Swaps in a minibinder against a CopG family protein

The target is a CopG family ribbon-helix-helix protein from a Chloroflexota bacterium.

Target sequence: MRYTISHAQHMRSPAQRPRRRTQQNTSCYTSVVARARKAYLPARIGADVLRRLDRHARRLGKPRSNLVERYVEEGLYMDEHPGIVFTEGPAGRRPSLARFRGLDVWQVINTLHANDGELSDAADVLNVPDSEVRAALAYYADHRGEIDEWIRANDEEGERIAEAQRRQKEVARR

Starting binder: MEELREEVEKIAERYRDAQNEKVKKFIRLAREVVERGEVSEEFEERSRFFMKHGPRFGLLRLLEILRR

Here is the predicted structure of the unmutated complex.
Amino acid sequence: MRYTISHAQHMRSPAQRPRRRTQQNTSCYTSVVARARKAYLPARIGADVLRRLDRHARRLGKPRSNLVERYVEEGLYMDEHPGIVFTEGPAGRRPSLARFRGLDVWQVINTLHANDGELSDAADVLNVPDSEVRAALAYYADHRGEIDEWIRANDEEGERIAEAQRRQKEVARR
Amino acid sequence: MEELREEVEKIAERYRDAQNEKVKKFIRLAREVVERGEVSEEFEERSRFFMKHGPRFGLLRLLEILRR
Repeated sequence: MRYTISHAQHMRSPAQRPRRRTQQNTSCYTSVVARARKAYLPARIGADVLRRLDRHARRLGKPRSNLVERYVEEGLYMDEHPGIVFTEGPAGRRPSLARFRGLDVWQVINTLHANDGELSDAADVLNVPDSEVRAALAYYADHRGEIDEWIRANDEEGERIAEAQRRQKEVARR
Repeated sequence: MEELREEVEKIAERYRDAQNEKVKKFIRLAREVVERGEVSEEFEERSRFFMKHGPRFGLLRLLEILRR
């Protein structure tokens, strides 16, 4: 006996309602909309590839499906934008110039804006060929919200650091 | 001071062919700092701009030398 019978039957979650489970959370509304925008992708892949995928997902703390979606999206973006790759850093994963390590797309665009949209002026400041600024701009044109968010987040972090430094100087003067 | 001069001239050579007037003016200001031995307000303002928008400009090393 025992074991299986008593355990399973005493959970009553099934008596839960409907599933109005769609209603199970406020974000259910958002989840339903997100599901409506996603499509099911049945696919077979080699067992070794799947094993490697699962290992990476576990290491990154991400569900397998999220990592698959990321790899497919990034692969398509890199095919559409040959001079762009995706790099990992402390602030997160973001698009970068493939030939000039350390230059993220958001940094190039931020510099372009600071040079009044003049491409060659921005290239001079960054010390890269004009074509690199053009590549970042082409990616930006297709991913404006993403890049604008990176720029905004960087500005906010800069303000936090400056405020903290002012507080430290104030208390050090006592 | 010789260390400062060397770093300024490395930056000037790196941007020798630059046409950007902001870059050219900054290099001129940096050379003035070397010659006069003092940091101008205009140099500091321009330094903040390039610290934000020019990670490949090499300014971090220059500013480290100036703080000594």

Every structure and outcome here comes from computation, with nothing measured in the lab.

1. H53->Y/G54->A leaves the design a much stronger predicted binder. At the end of binder helix 3, Y53 keeps the histidine's packing against target N110, T111 and A114 and its backbone hydrogen bond to T111. In the following loop, A54 rests on target V125, which glycine only grazed. Binder K22 gains a hydrogen bond to target N115, while binder F50 leaves V125. A larger ring and an added methyl may fill the site better, though neither can be credited separately. Both carry forward.

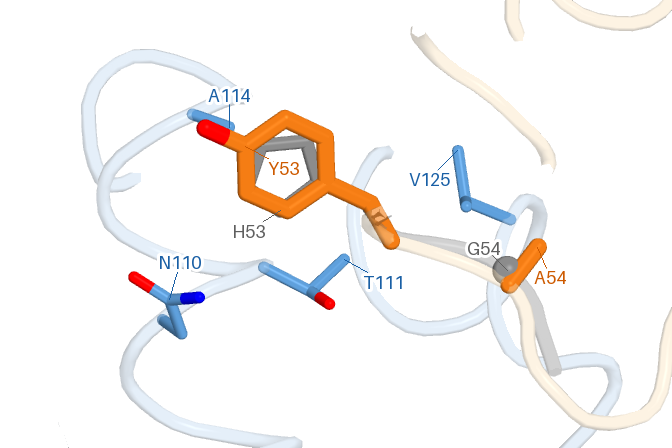
H53->Y/G54->A beside target N110, T111, A114 and V125, with old side chains gray, new ones orange and target residues blue. Each close-up shows one of several predicted models, with close polar atoms joined by dashes; the description keeps to bonds found in a majority of the models.

2. Once A18->S/A54->L is introduced, predicted binding becomes far weaker than for the best design so far. Binder A18 lay against target D124 and A54 against V125, but the variant has no reliable placement on the target. Leucine may be too bulky for the space, although the serine could also be responsible. Both alanines stay.

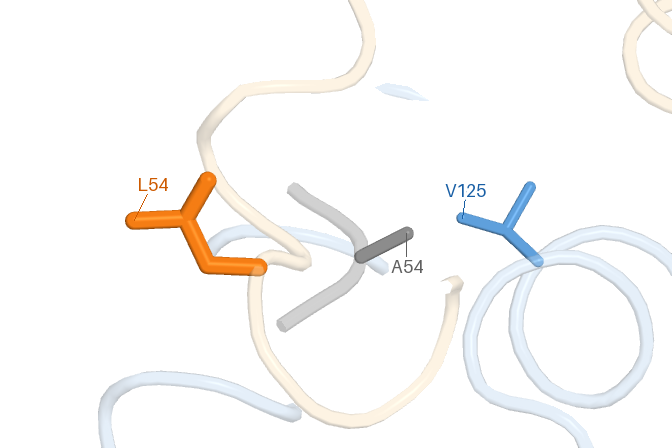
A54->L near target V125, with the variant overlaid on the earlier pose.

3. The modelled interface after K22->L/F49->L is much less stable, with no convincing binding arrangement. Leucine cannot make binder K22's side-chain hydrogen bond to target N115, and it offers less surface than the F49 ring that covered target V125. Either loss could matter, and the pair is dropped.

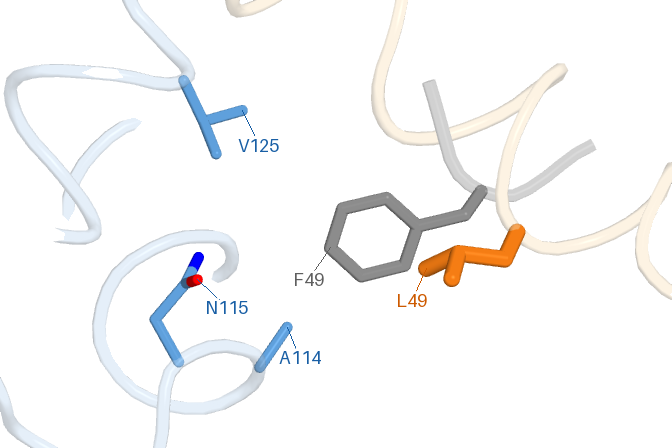
F49->L near target A114, N115 and V125, with the variant overlaid on the earlier pose.

4. So here's the deal with the Y53->R variant: it is predicted to bind far worse, and its position on the target is uncertain. Histidine and tyrosine both laid a ring across target N110, T111 and A114. A flexible, charged arginine is probably a poor match for that patch, so Y53 stays.

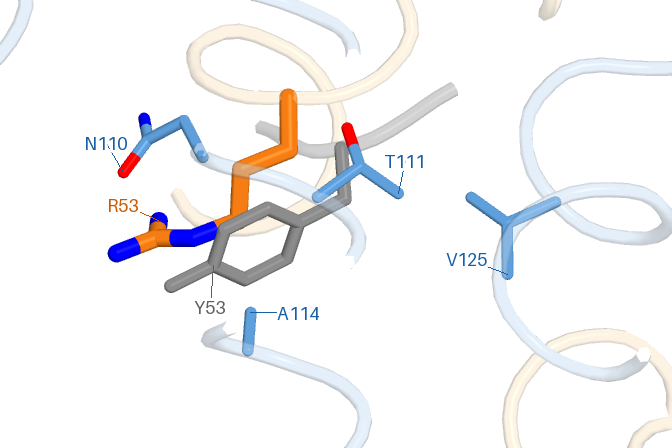
Y53->R with target N110, T111, A114 and V125.

5. Carrying R14->H, the modelled complex appears far less stable than the best design so far and has no dependable pose. In binder helix 1, R14 only brushed target N127, so the contacts don't explain such a large drop. The swap is discarded.

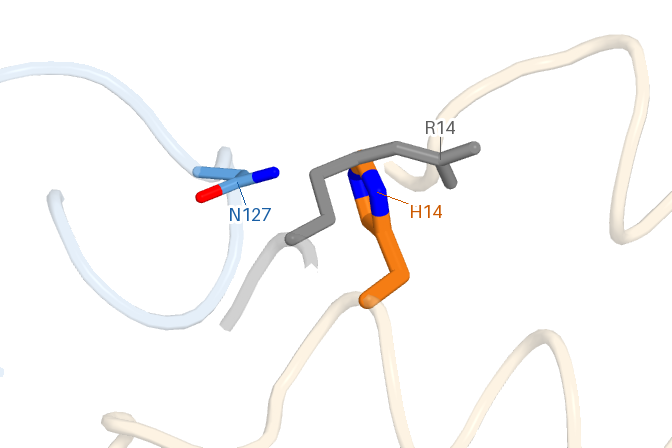
R14->H next to target N127.

6. A54->N leaves the design a weaker predicted binder. The asparagine touches more of the target than alanine did, hydrogen bonding to the V125 backbone and packing against V125 and L126, and binder F50 returns to V125. Partly burying a polar amide among hydrophobic side chains may cost more than those contacts repay. Together with the leucine variant, this suggests that a small nonpolar residue fits best, and A54 stays.

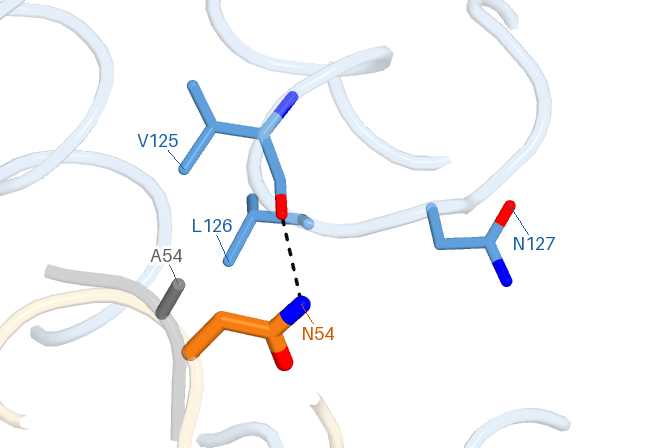
A54->N with target V125, L126 and N127.

7. Once R14->N is introduced, the design becomes a tighter predicted binder. Like the arginine, N14 makes only glancing contact with target N127, so the contacts give no clear reason. Simply removing the long, charged side chain is unlikely to be the whole story, since histidine did that too. N14 joins Y53 and A54 in the best design so far.

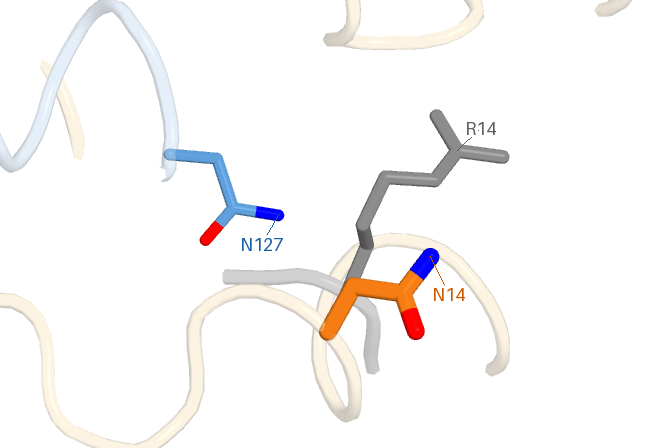
R14->N next to target N127.

8. The interface after A30->L is predicted to be much less stable, and the binder finds no trustworthy position. A30, in binder helix 2, had no lasting contact with the target. The effect is presumably indirect, perhaps from leucine crowding the binder's own helices. A30 is kept.

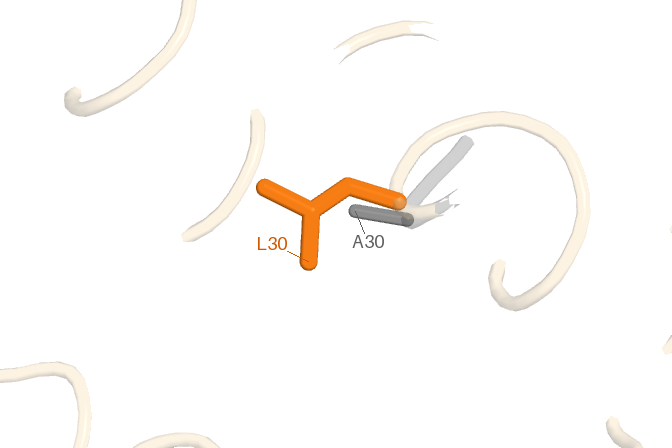
A30->L overlaid on the earlier pose, with no target residue close enough to draw.

9. With the R56->L variant, the prediction is far worse binding and no settled pose. From the loop after binder helix 3, R56 packed against target F100 and L103 and hydrogen bonded to the backbone of L126 and N127. Leucine offers hydrophobic surface, but it is shorter and has no side-chain donors, which likely explains the loss. R56 stays.

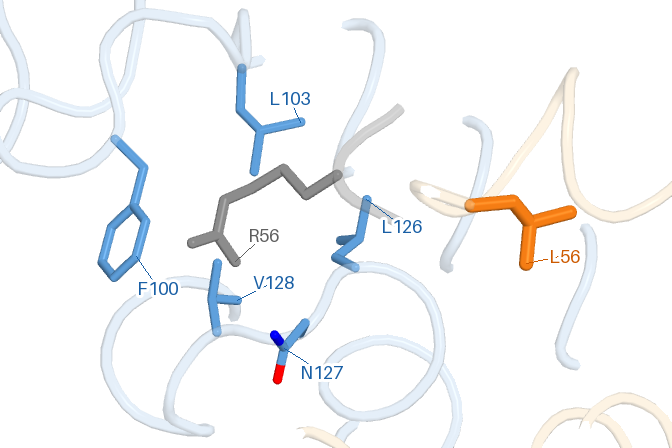
R56->L near target F100, L103, L126, N127 and V128, with the variant overlaid on the earlier pose.

10. Carrying V23->I, the computed complex looks much less stable than the best design so far. In binder helix 2, isoleucine sits on target D124 and V125 just as valine did. However, binder F49 shifts from target V125 to A114, and binder P55 loses target L103. One extra carbon seems enough to disturb the neighboring packing, so V23 is retained.

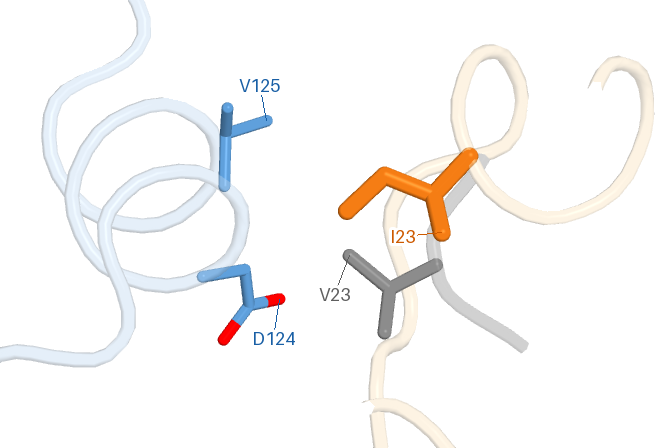
V23->I against target D124 and V125.

11. F49->M/K52->I leaves the design a far weaker predicted binder, without a well-defined pose. Both positions are in binder helix 3, where F49 packed on target V125 and K52 only skimmed target Y3 and N110. Losing the rigid ring could hurt, as could placing a beta-branched residue in the helix. Neither swap is kept.

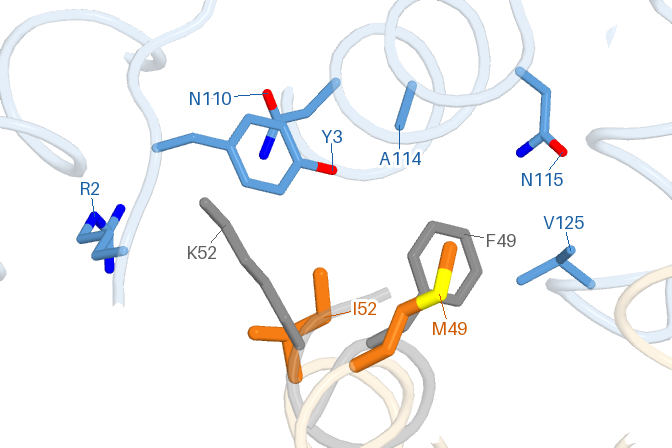
F49->M/K52->I near target Y3, N110, A114 and V125, with the variant overlaid on the earlier pose.

12. Once F49->M/K52->Q is introduced, predicted binding is again far weaker and the placement unreliable. Glutamine is polar and comfortable in helices, so isoleucine's shape is unlikely to account for both results. Suspicion falls on losing F49 from target V125, but both variants also remove the lysine's charge. F49 and K52 remain.

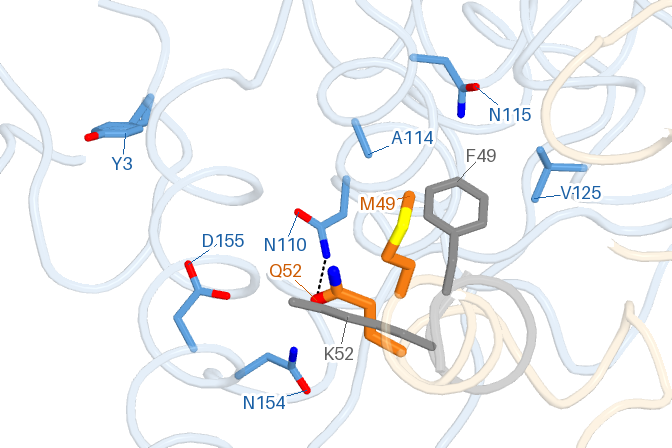
F49->M/K52->Q with target Y3, N110, A114, V125 and D155.

13. The modelled interface after R56->Q is much less stable, with no clear docking position. Glutamine can donate hydrogen bonds, but it is shorter than arginine and neutral. With leucine also faring badly, the site seems to need arginine's combination of a long chain along target F100 and L103 and a polar tip for the L126 and N127 backbone. R56 stays again.

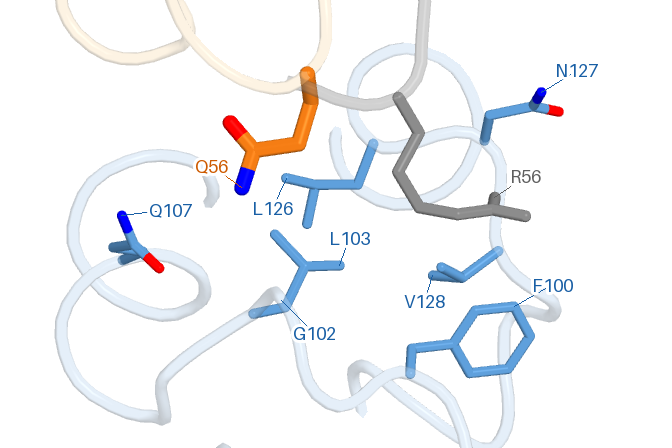
R56->Q with target F100, L103, L126 and N127.

14. As for the Q19->P variant, it is expected to bind far worse. In the loop between binder helices 1 and 2, Q19 made a backbone hydrogen bond to target D124, while proline makes no lasting contact. Binder A18 also comes off D124, and binder N20 loses its hydrogen bonds to target N115 and the D121 backbone. Proline lacks a backbone NH and restricts the chain, which probably reshapes the loop. Q19 is kept.

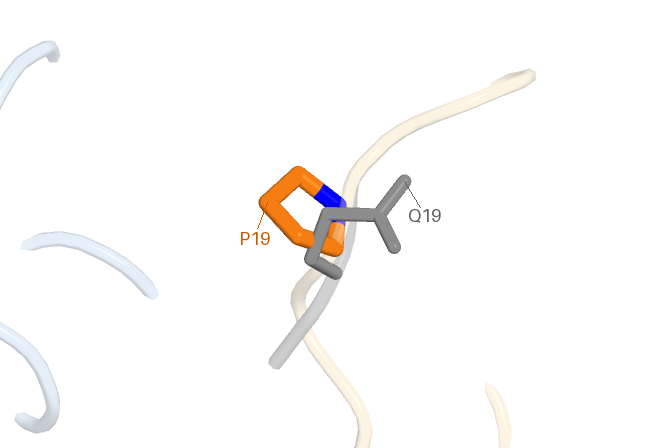
Q19->P with the old binder overlaid on the new pose and no target residue close enough to draw.

15. Carrying D17->N, the predicted complex appears more stable than the best design so far. Neither residue at this binder loop position holds a steady contact with the target, though binder F49 gains packing on target A114. Removing a negative charge from a loop that approaches target D121 and D124 might ease repulsion, but that is an inference. N17 is kept.

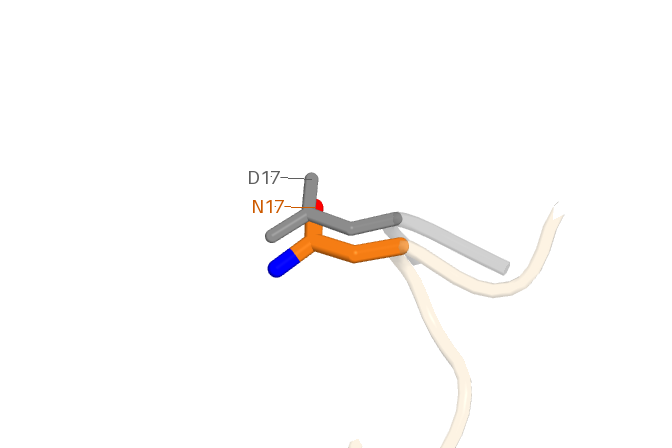
D17->N, with no target residue close enough to draw.

The best design overall carries R14->N/D17->N/H53->Y/G54->A. It is predicted to bind far better than the starting binder, with a confidently modelled interface.

Final binder: MEELREEVEKIAENYRNAQNEKVKKFIRLAREVVERGEVSEEFEERSRFFMKYAPRFGLLRLLEILRR

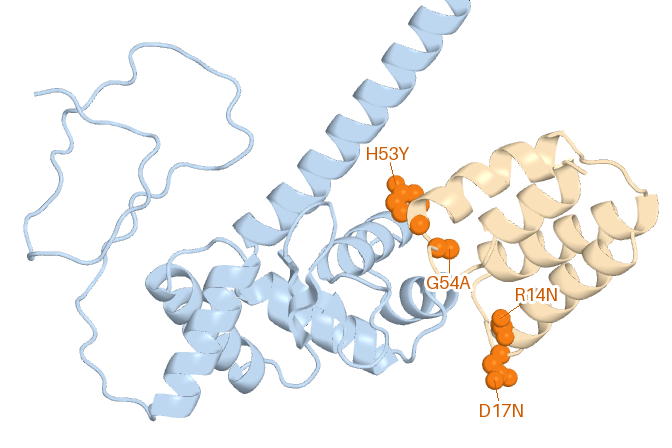
The whole final complex, with the target pale blue, the binder pale orange and side chains that differ from the start as orange spheres.

The predictions favor a binder that surrounds target V125 with closely fitted nonpolar side chains: valine at 23, phenylalanine at 49 and alanine at 54. They also favor a ring at binder 53, with tyrosine covering target N110, T111 and A114, and arginine at binder 56 to reach F100, L103 and the L126 and N127 backbone.

On the polar side, the favored design keeps the binder's A18, Q19 and N20 loop against target D124, with N20 also bonding to D121 and N115. Binder Y15 hydrogen bonds to the target's V125 backbone and K22 to N115, while K52 forms a salt bridge with target D155. Asparagine is preferred at binder 14 and 17 for less clear reasons, although N14 does make a backbone hydrogen bond to target N127 in the final model.

The predictions argue against extra bulk at binder 23, 30 or 54, histidine at 14, proline at 19, arginine at 53 and shorter side chains at 56. Replacing F49 also looks risky, though it was only tried alongside other swaps.